The target was dynactin subunit 5: MELGELLYNKSEYIETASGNKVSRQSVLCGSQNIVLNGKTIVMNDCIIRGDLANVRVGRHCVVKSRSVIRPPFKKFSKGVAFFPLHIGDHVFIEEDCVVNAAQIGSYVHVGKNCVIGRRCVLKDCCKILDNTVLPPETVVPPFTVFSGCPGNLGC

The starting binder was a nanobody, numbered sequentially along its chain: QVQLVESGGGLVQAGGSLRLSCAASGFTFTIVGMGWYRQAPGKEREFVAAILWVDGTTYYADSVKGRFTISRDNAKNTVYLQMNSLKPEDTAVYYCAVTLRDRYVRGRLEFYWGQGTQVTVSS

In silico complex, binder last:
Amino acid sequence: MELGELLYNKSEYIETASGNKVSRQSVLCGSQNIVLNGKTIVMNDCIIRGDLANVRVGRHCVVKSRSVIRPPFKKFSKGVAFFPLHIGDHVFIEEDCVVNAAQIGSYVHVGKNCVIGRRCVLKDCCKILDNTVLPPETVVPPFTVFSGCPGNLGC
Amino acid sequence: QVQLVESGGGLVQAGGSLRLSCAASGFTFTIVGMGWYRQAPGKEREFVAAILWVDGTTYYADSVKGRFTISRDNAKNTVYLQMNSLKPEDTAVYYCAVTLRDRYVRGRLEFYWGQGTQVTVSS
């Protein structure tokens, strides 16, 4: 409940029993496979693809407008499988991001207009600067600032 | 303005120990965590260790796991790095880092770095 810095129209949001606030303009595909652990905000025009695989988002997260949360796939000799997408607590995802990660830790900040590639792993307390593109399977170490296209450590 | 005061660096023989400390001050924001990075000559800066302020969860680079121990003193806004079994490969400038959460913008993180302290491990 840290929306003191954000004035919002309550009629535009659905409030869940655990205190999540989900914009009515967001699209939660396969909502039975989407878990928001509480006090998490999903802003307008976001898309969460729980129809592809399970999506779990921790407590006190923010997913800002027009961002897409999409579970990653991997090709195998016998087909394609989608993997669950896990996001920890206190994660801040700014506007216009595409998150195709396998795992995002806690206290992670993803800047505006970022693309987090398939099966990336973002460790705790990392910050991805605006306009960053992380190639597939990138592992961002804890307490690290990444930037660039493709993203680089401390760039 | 955010200030980080590092101490404890120096010259030590291989197999020896050093203890680094870093005190953070000059802010009203909430500390999320503190940690250490290092940079050897001609190499990119690399993560060493960090500790989360809320619960003390620790993180280590594989290269130092089992040899280095990070700890904190919440009251002093201070982080410590106990470095044991030092190797010549540990020679680097060690930078303290603090991650702060801006109370005005939920979830945004600000990173600040110290000036660094030299650690030299002789063979």

All structures and effects on binding are a computer model's best guesses, not measurements.

The first design combined the binder mutations Val105Ile, Leu109Arg and Phe111Tyr, all in CDR3, and was predicted to be strongly affinity-reducing. Originally, Val105 lay against target Phe92, Leu109 against target His109 and Cys125, and Phe111 against target Lys127, Phe143 and Val145. The variant could not be placed reliably. Added charge and polarity may have suited this largely nonpolar surface poorly, but no single mutation could be blamed. The starting nanobody remained the incumbent, the best design so far.

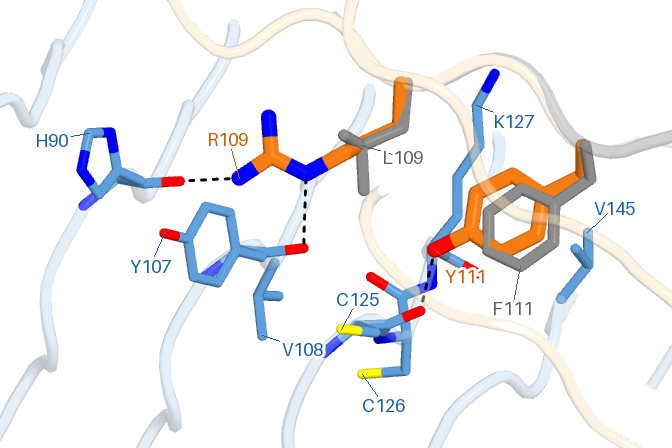
Leu109Arg and Phe111Tyr are shown near target Cys125, Lys127 and Val145, with old side chains gray, new ones orange and target residues blue. Here and below, any dashes link polar atoms that lie close in one sampled model; the text follows the consensus of the predictions, so the two can differ.

Gly33Val, in CDR1, appeared highly detrimental to predicted binding. The glycine had only grazed target Phe143, and with valine no convincing complex emerged. Glycine has no side chain, so there may have been no room for a branched one.

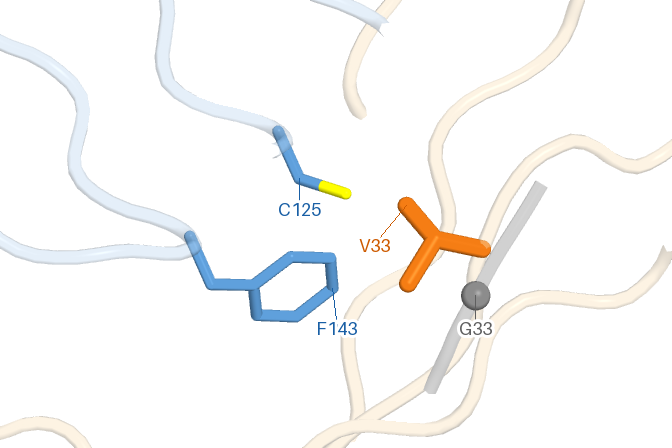
Gly33Val is shown beside target Cys125 and Phe143.

For Gly33Asp, the computed verdict was strongly destabilizing for binding. Again the light touch on target Phe143 gave way to an uncertain placement. Since a nonpolar and a charged replacement had both failed, size or backbone flexibility was the likelier constraint.

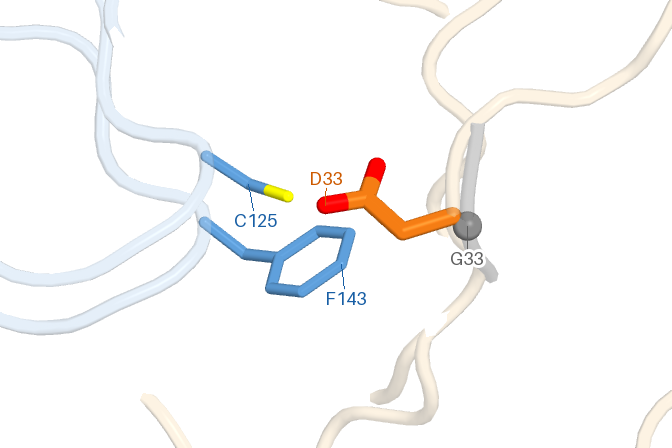
Gly33Asp is overlaid on the incumbent's pose, near target Cys125 and Phe143.

Engineered into the incumbent's CDR3, Arg106Pro tightened modelled binding. Arginine had rested against target Glu2 and His60 and hydrogen-bonded to the backbone of target Lys39, whereas proline made no consistent contact. The contacts therefore did not explain the gain, although proline's ring may have held the loop in a useful shape. The mutation was carried forward.

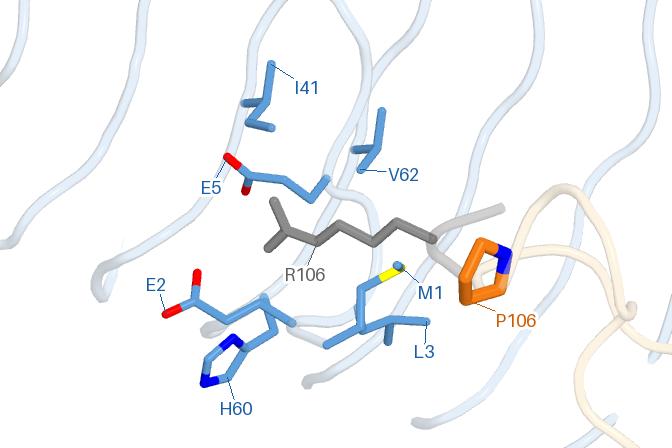
Arg106Pro is shown with target Glu2, Glu5, His60 and Val62.

Thr99Ser, also in CDR3, was classed as affinity-enhancing in the prediction. Threonine had scarcely reached target Phe143, while serine settled against it. Binder Ala97 also gained contact with that ring, and binder Leu52 with target Cys125, although binder Tyr59 and Leu109 lost those respective partners. Removing a methyl group perhaps let the surfaces fit together differently. This design became the incumbent.

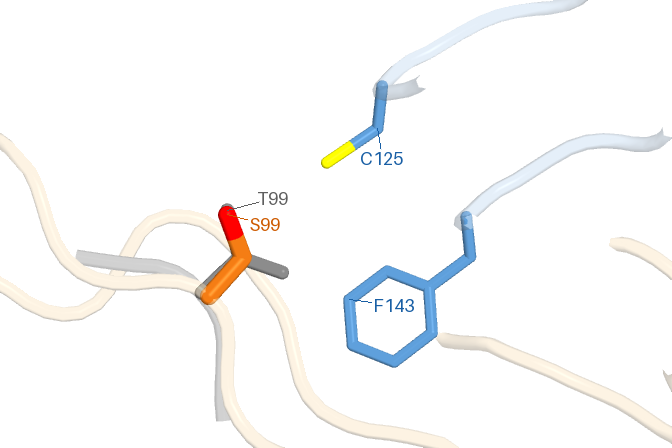
Thr99Ser is shown next to target Cys125 and Phe143.

Ala50Leu in CDR2, with Ser99Phe and Arg101Val in CDR3, appeared very harmful to predicted binding. Ala50 and Ser99 had both lain against target Phe143, and Arg101 had brushed target Tyr107. The variant had no dependable binding geometry. Enlarging two neighbors of the same ring could have crowded it, though the mutations were not tested separately.

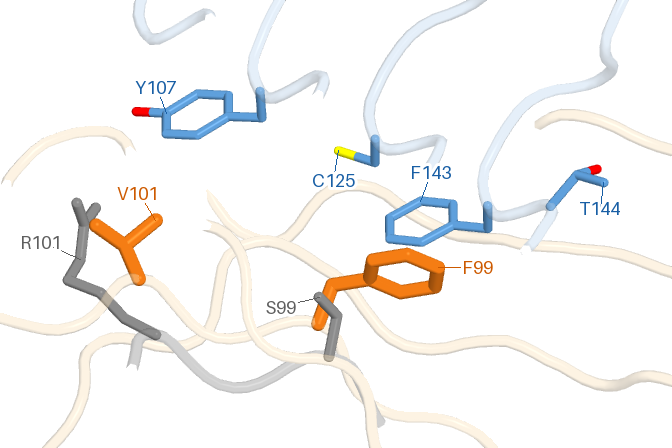
Ser99Phe and Arg101Val are shown with target Tyr107, Cys125 and Phe143.

The next change was Leu109Ile, and the computed verdict was destabilizing for binding. Both isomers touched target His109 and formed backbone hydrogen bonds to target His109 and Lys127. The only loss was elsewhere, between binder Leu52 and target Cys125, so the local contacts offered little explanation. The incumbent kept leucine.

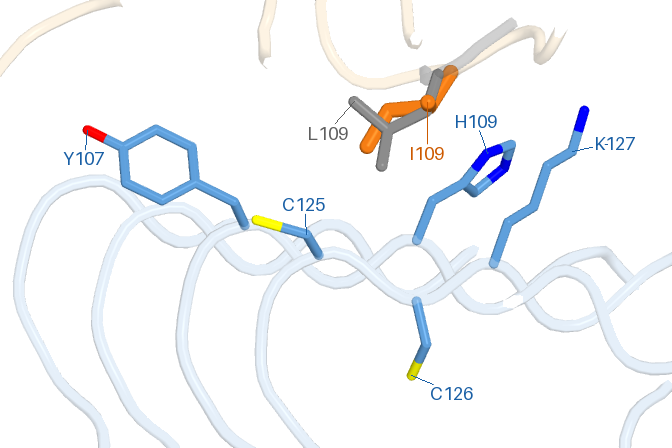
Leu109Ile is shown among target His109, Cys125 and Lys127.

Introduced into the incumbent, Ser99Glu greatly loosened modelled binding. Serine had sat against target Phe143, but glutamate left the complex unresolved. Burying a carboxylate beside a nonpolar ring strips away water without supplying a new partner, a plausible cost here.

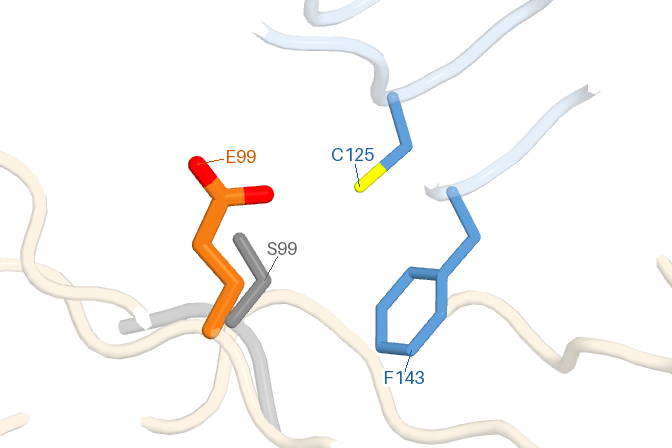
Ser99Glu is overlaid on the incumbent's pose, beside target Cys125 and Phe143.

The Phe111Arg mutant was predicted to be sharply affinity-reducing. Phenylalanine had spanned target Lys127, Phe143 and Val145, and no credible arrangement was found with arginine. The mutation probably sacrificed aromatic packing while bringing positive charge close to the lysine.

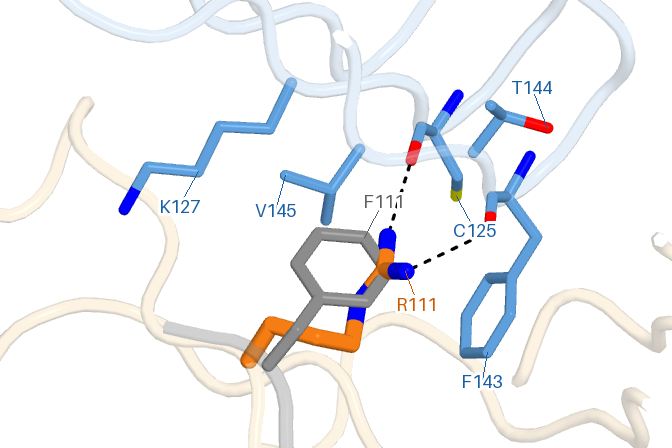
Phe111Arg is shown with target Lys127, Phe143 and Val145.

Gly33Asp, retried now that the incumbent carried Pro106 and Ser99, again appeared highly detrimental to predicted binding. Glycine still skimmed target Phe143, and the aspartate variant still could not be positioned with confidence. The intervening mutations had apparently made this spot no more tolerant.

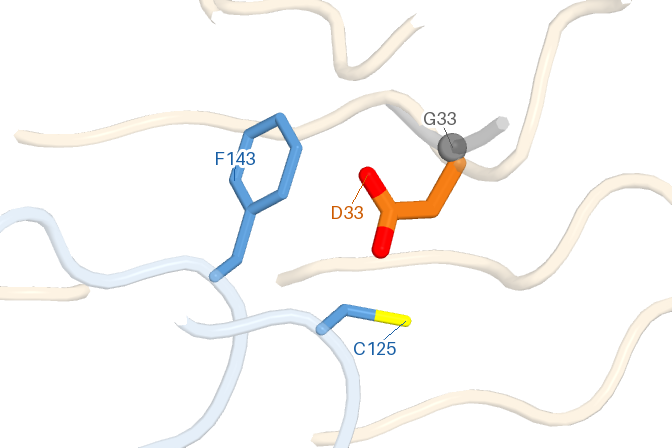
Gly33Asp is shown near target Cys125 and Phe143.

For Gly33Gln and Gly35Ser in CDR1, together with Tyr59Leu in CDR2, the computed verdict was strongly destabilizing for binding. Both glycines had lightly touched target Phe143, while Tyr59 had contacted target Pro142 and hydrogen-bonded to target Asp124. No trustworthy complex resulted. Leucine's side chain cannot make that hydrogen bond, but the earlier designs suggested that replacing Gly33 could have been enough by itself.

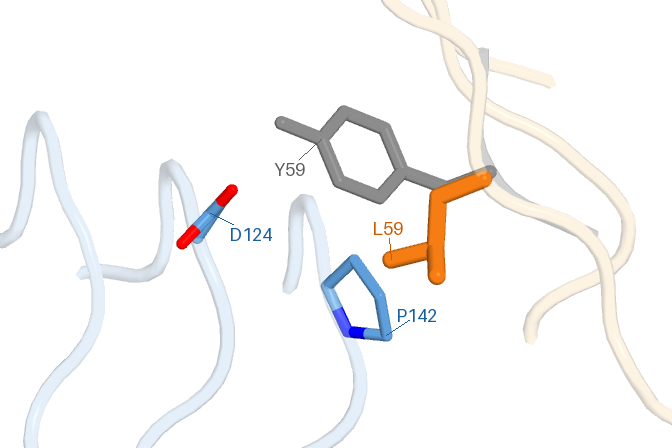
Tyr59Leu is overlaid on the incumbent's pose, with target Asp124 and Pro142.

Built into the incumbent's CDR3, Arg101Glu, Val105Thr and Arg108Tyr together tightened modelled binding. Where Arg101 had only brushed target Tyr107, glutamate lay against it and hydrogen-bonded to target His90. Thr105, similar in shape to valine, kept the contact with target Phe92. Arg108 had formed a salt bridge with target Glu94, but had also sat near the like charges of target Lys64 and Lys112. Tyrosine gave up the bridge and stayed against target Phe92 and His109, so relief of repulsion may have contributed.

Elsewhere, binder Pro106 reached target His60 and His90, and binder Val32 reached target Cys125, while the framework residues Tyr37 and Phe47 lost some contacts. All three mutations were carried forward, with the credit belonging to the set.

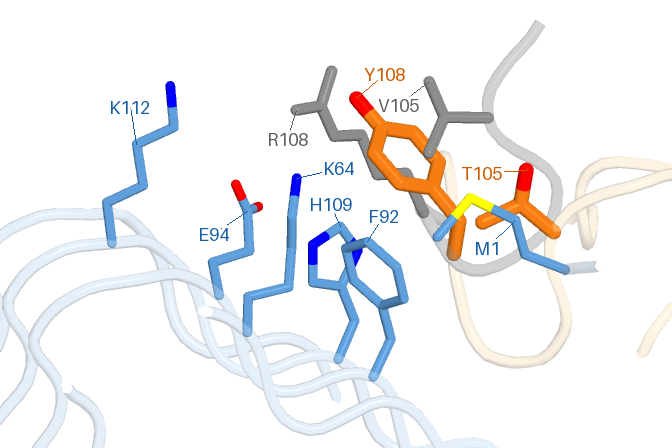
Arg108Tyr and Val105Thr are shown with target Lys64, Phe92, Glu94, His109 and Lys112.

The combination of Ala50Leu, Ser99Ile and Phe111Tyr was predicted to be strongly affinity-reducing. Leu50 and Ile99 each kept target Phe143 and added target Cys125, while Tyr111 exchanged packing against that cysteine for a hydrogen bond to its backbone. However, binder Val32 and Leu52 lost target Cys125, and binder Pro106 lost target His90. Three larger side chains around one patch may have displaced their neighbors. New contacts at mutated positions were thus no guarantee of a better interface.

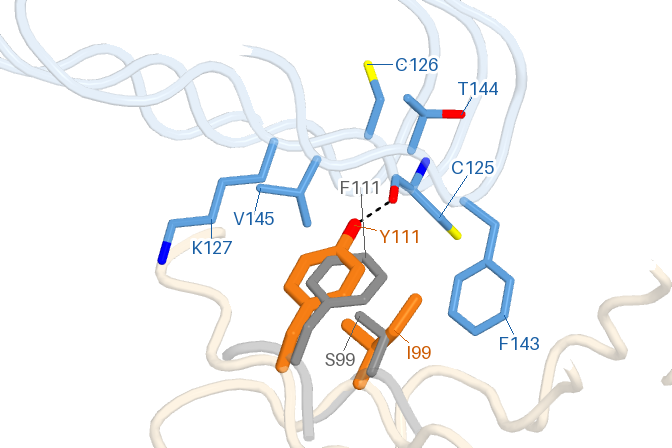
Phe111Tyr and Ser99Ile are shown with target Cys125, Lys127, Phe143 and Val145.

Gly107Ser, in CDR3, appeared severely detrimental to predicted binding. This glycine had lain just within reach of target His90, Val91, Phe92, Val108 and His109, and with serine the binder had no well-defined position. Even a small side chain may have obstructed the approach, or the loop may have needed a bend that glycine adopts easily.

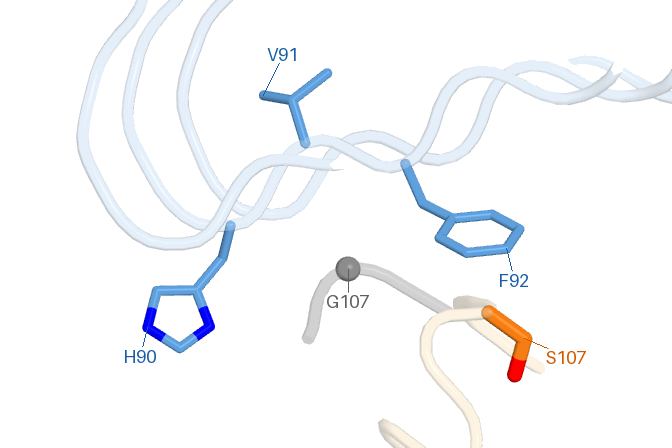
Gly107Ser is overlaid on the incumbent's pose, near target His90, Val91 and Phe92.

For Val32Ala in CDR1, combined with Ser99Ile and Leu109Ile, the computed verdict was stabilizing for binding, and all three were kept. Ala32 retained target Tyr107 but released target Cys125, which Ile99 now touched along with target Phe143. Ile109 preserved the backbone hydrogen bonds and traded packing against target Val108 for target Lys127. Binder Val54 gained target Tyr107, and binder Tyr59 gained packing against target Asp124 and Phe143, while binder Tyr37, Leu52 and Ala97 lost some packing.

Leu109Ile had been unfavorable alone, and Ser99Ile had belonged to an unfavorable set, so context seemed to matter. Isoleucine at 99 perhaps fitted because position 32 shrank and Ala50 and Phe111 stayed unchanged, but no design isolated this.

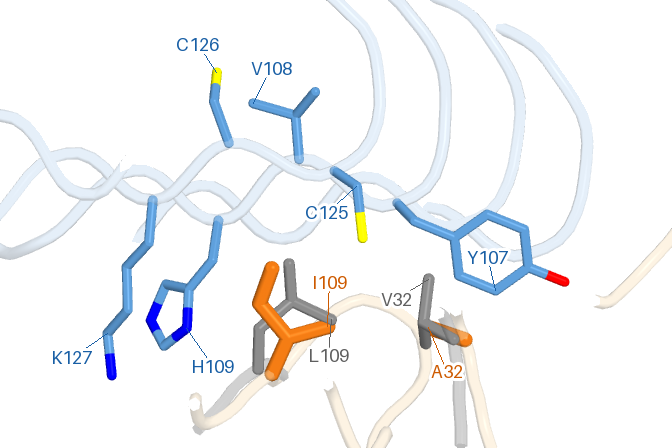
Leu109Ile and Val32Ala are shown with target Tyr107, His109, Cys125 and Lys127.

This design was the best overall, with a confidently modelled interface and far better predicted binding than the start. It carried Val32Ala, Thr99Ile, Arg101Glu, Val105Thr, Arg106Pro, Arg108Tyr and Leu109Ile: QVQLVESGGGLVQAGGSLRLSCAASGFTFTIAGMGWYRQAPGKEREFVAAILWVDGTTYYADSVKGRFTISRDNAKNTVYLQMNSLKPEDTAVYYCAVILEDRYTPGYIEFYWGQGTQVTVSS

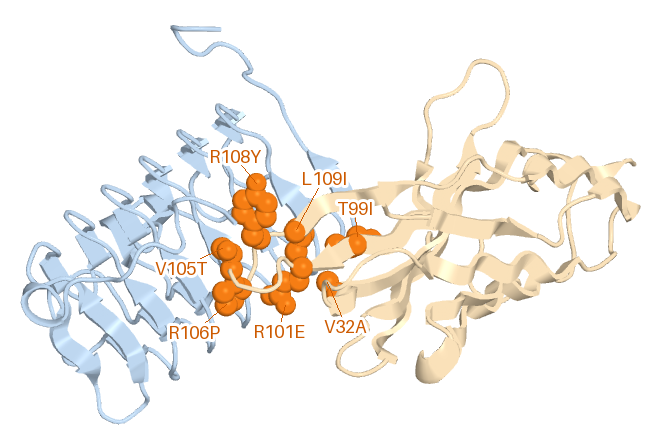
The whole final complex is shown with the target pale blue, the binder pale orange and side chains that differ from the start as orange spheres.

Taken together, the predictions favored a binder that enclosed target Phe143 and nearby Cys125 and Val145 with closely fitted nonpolar side chains: aromatic Phe47 and Phe111, small Ala50, and aliphatic Leu52 and Ile99. Hydrogen bonds accompanied this core, from binder Tyr37 to the backbone of target Phe143, from binder Tyr59 to target Asp124, and from the backbone of aliphatic binder residue 109 to target His109 and Lys127. Binder Glu110 formed a salt bridge with that same lysine.

Beyond the core, the favored binder offered small Ala32 and Val54 to target Tyr107, glutamate at 101 to target His90, proline at 106 to target His60, and uncharged Thr105 and Tyr108 to target Phe92. The predictions argued against replacing binder Gly33 or Gly107, against charge at binder positions 99 and 111, and, less certainly, against enlarging several side chains around target Phe143 at once.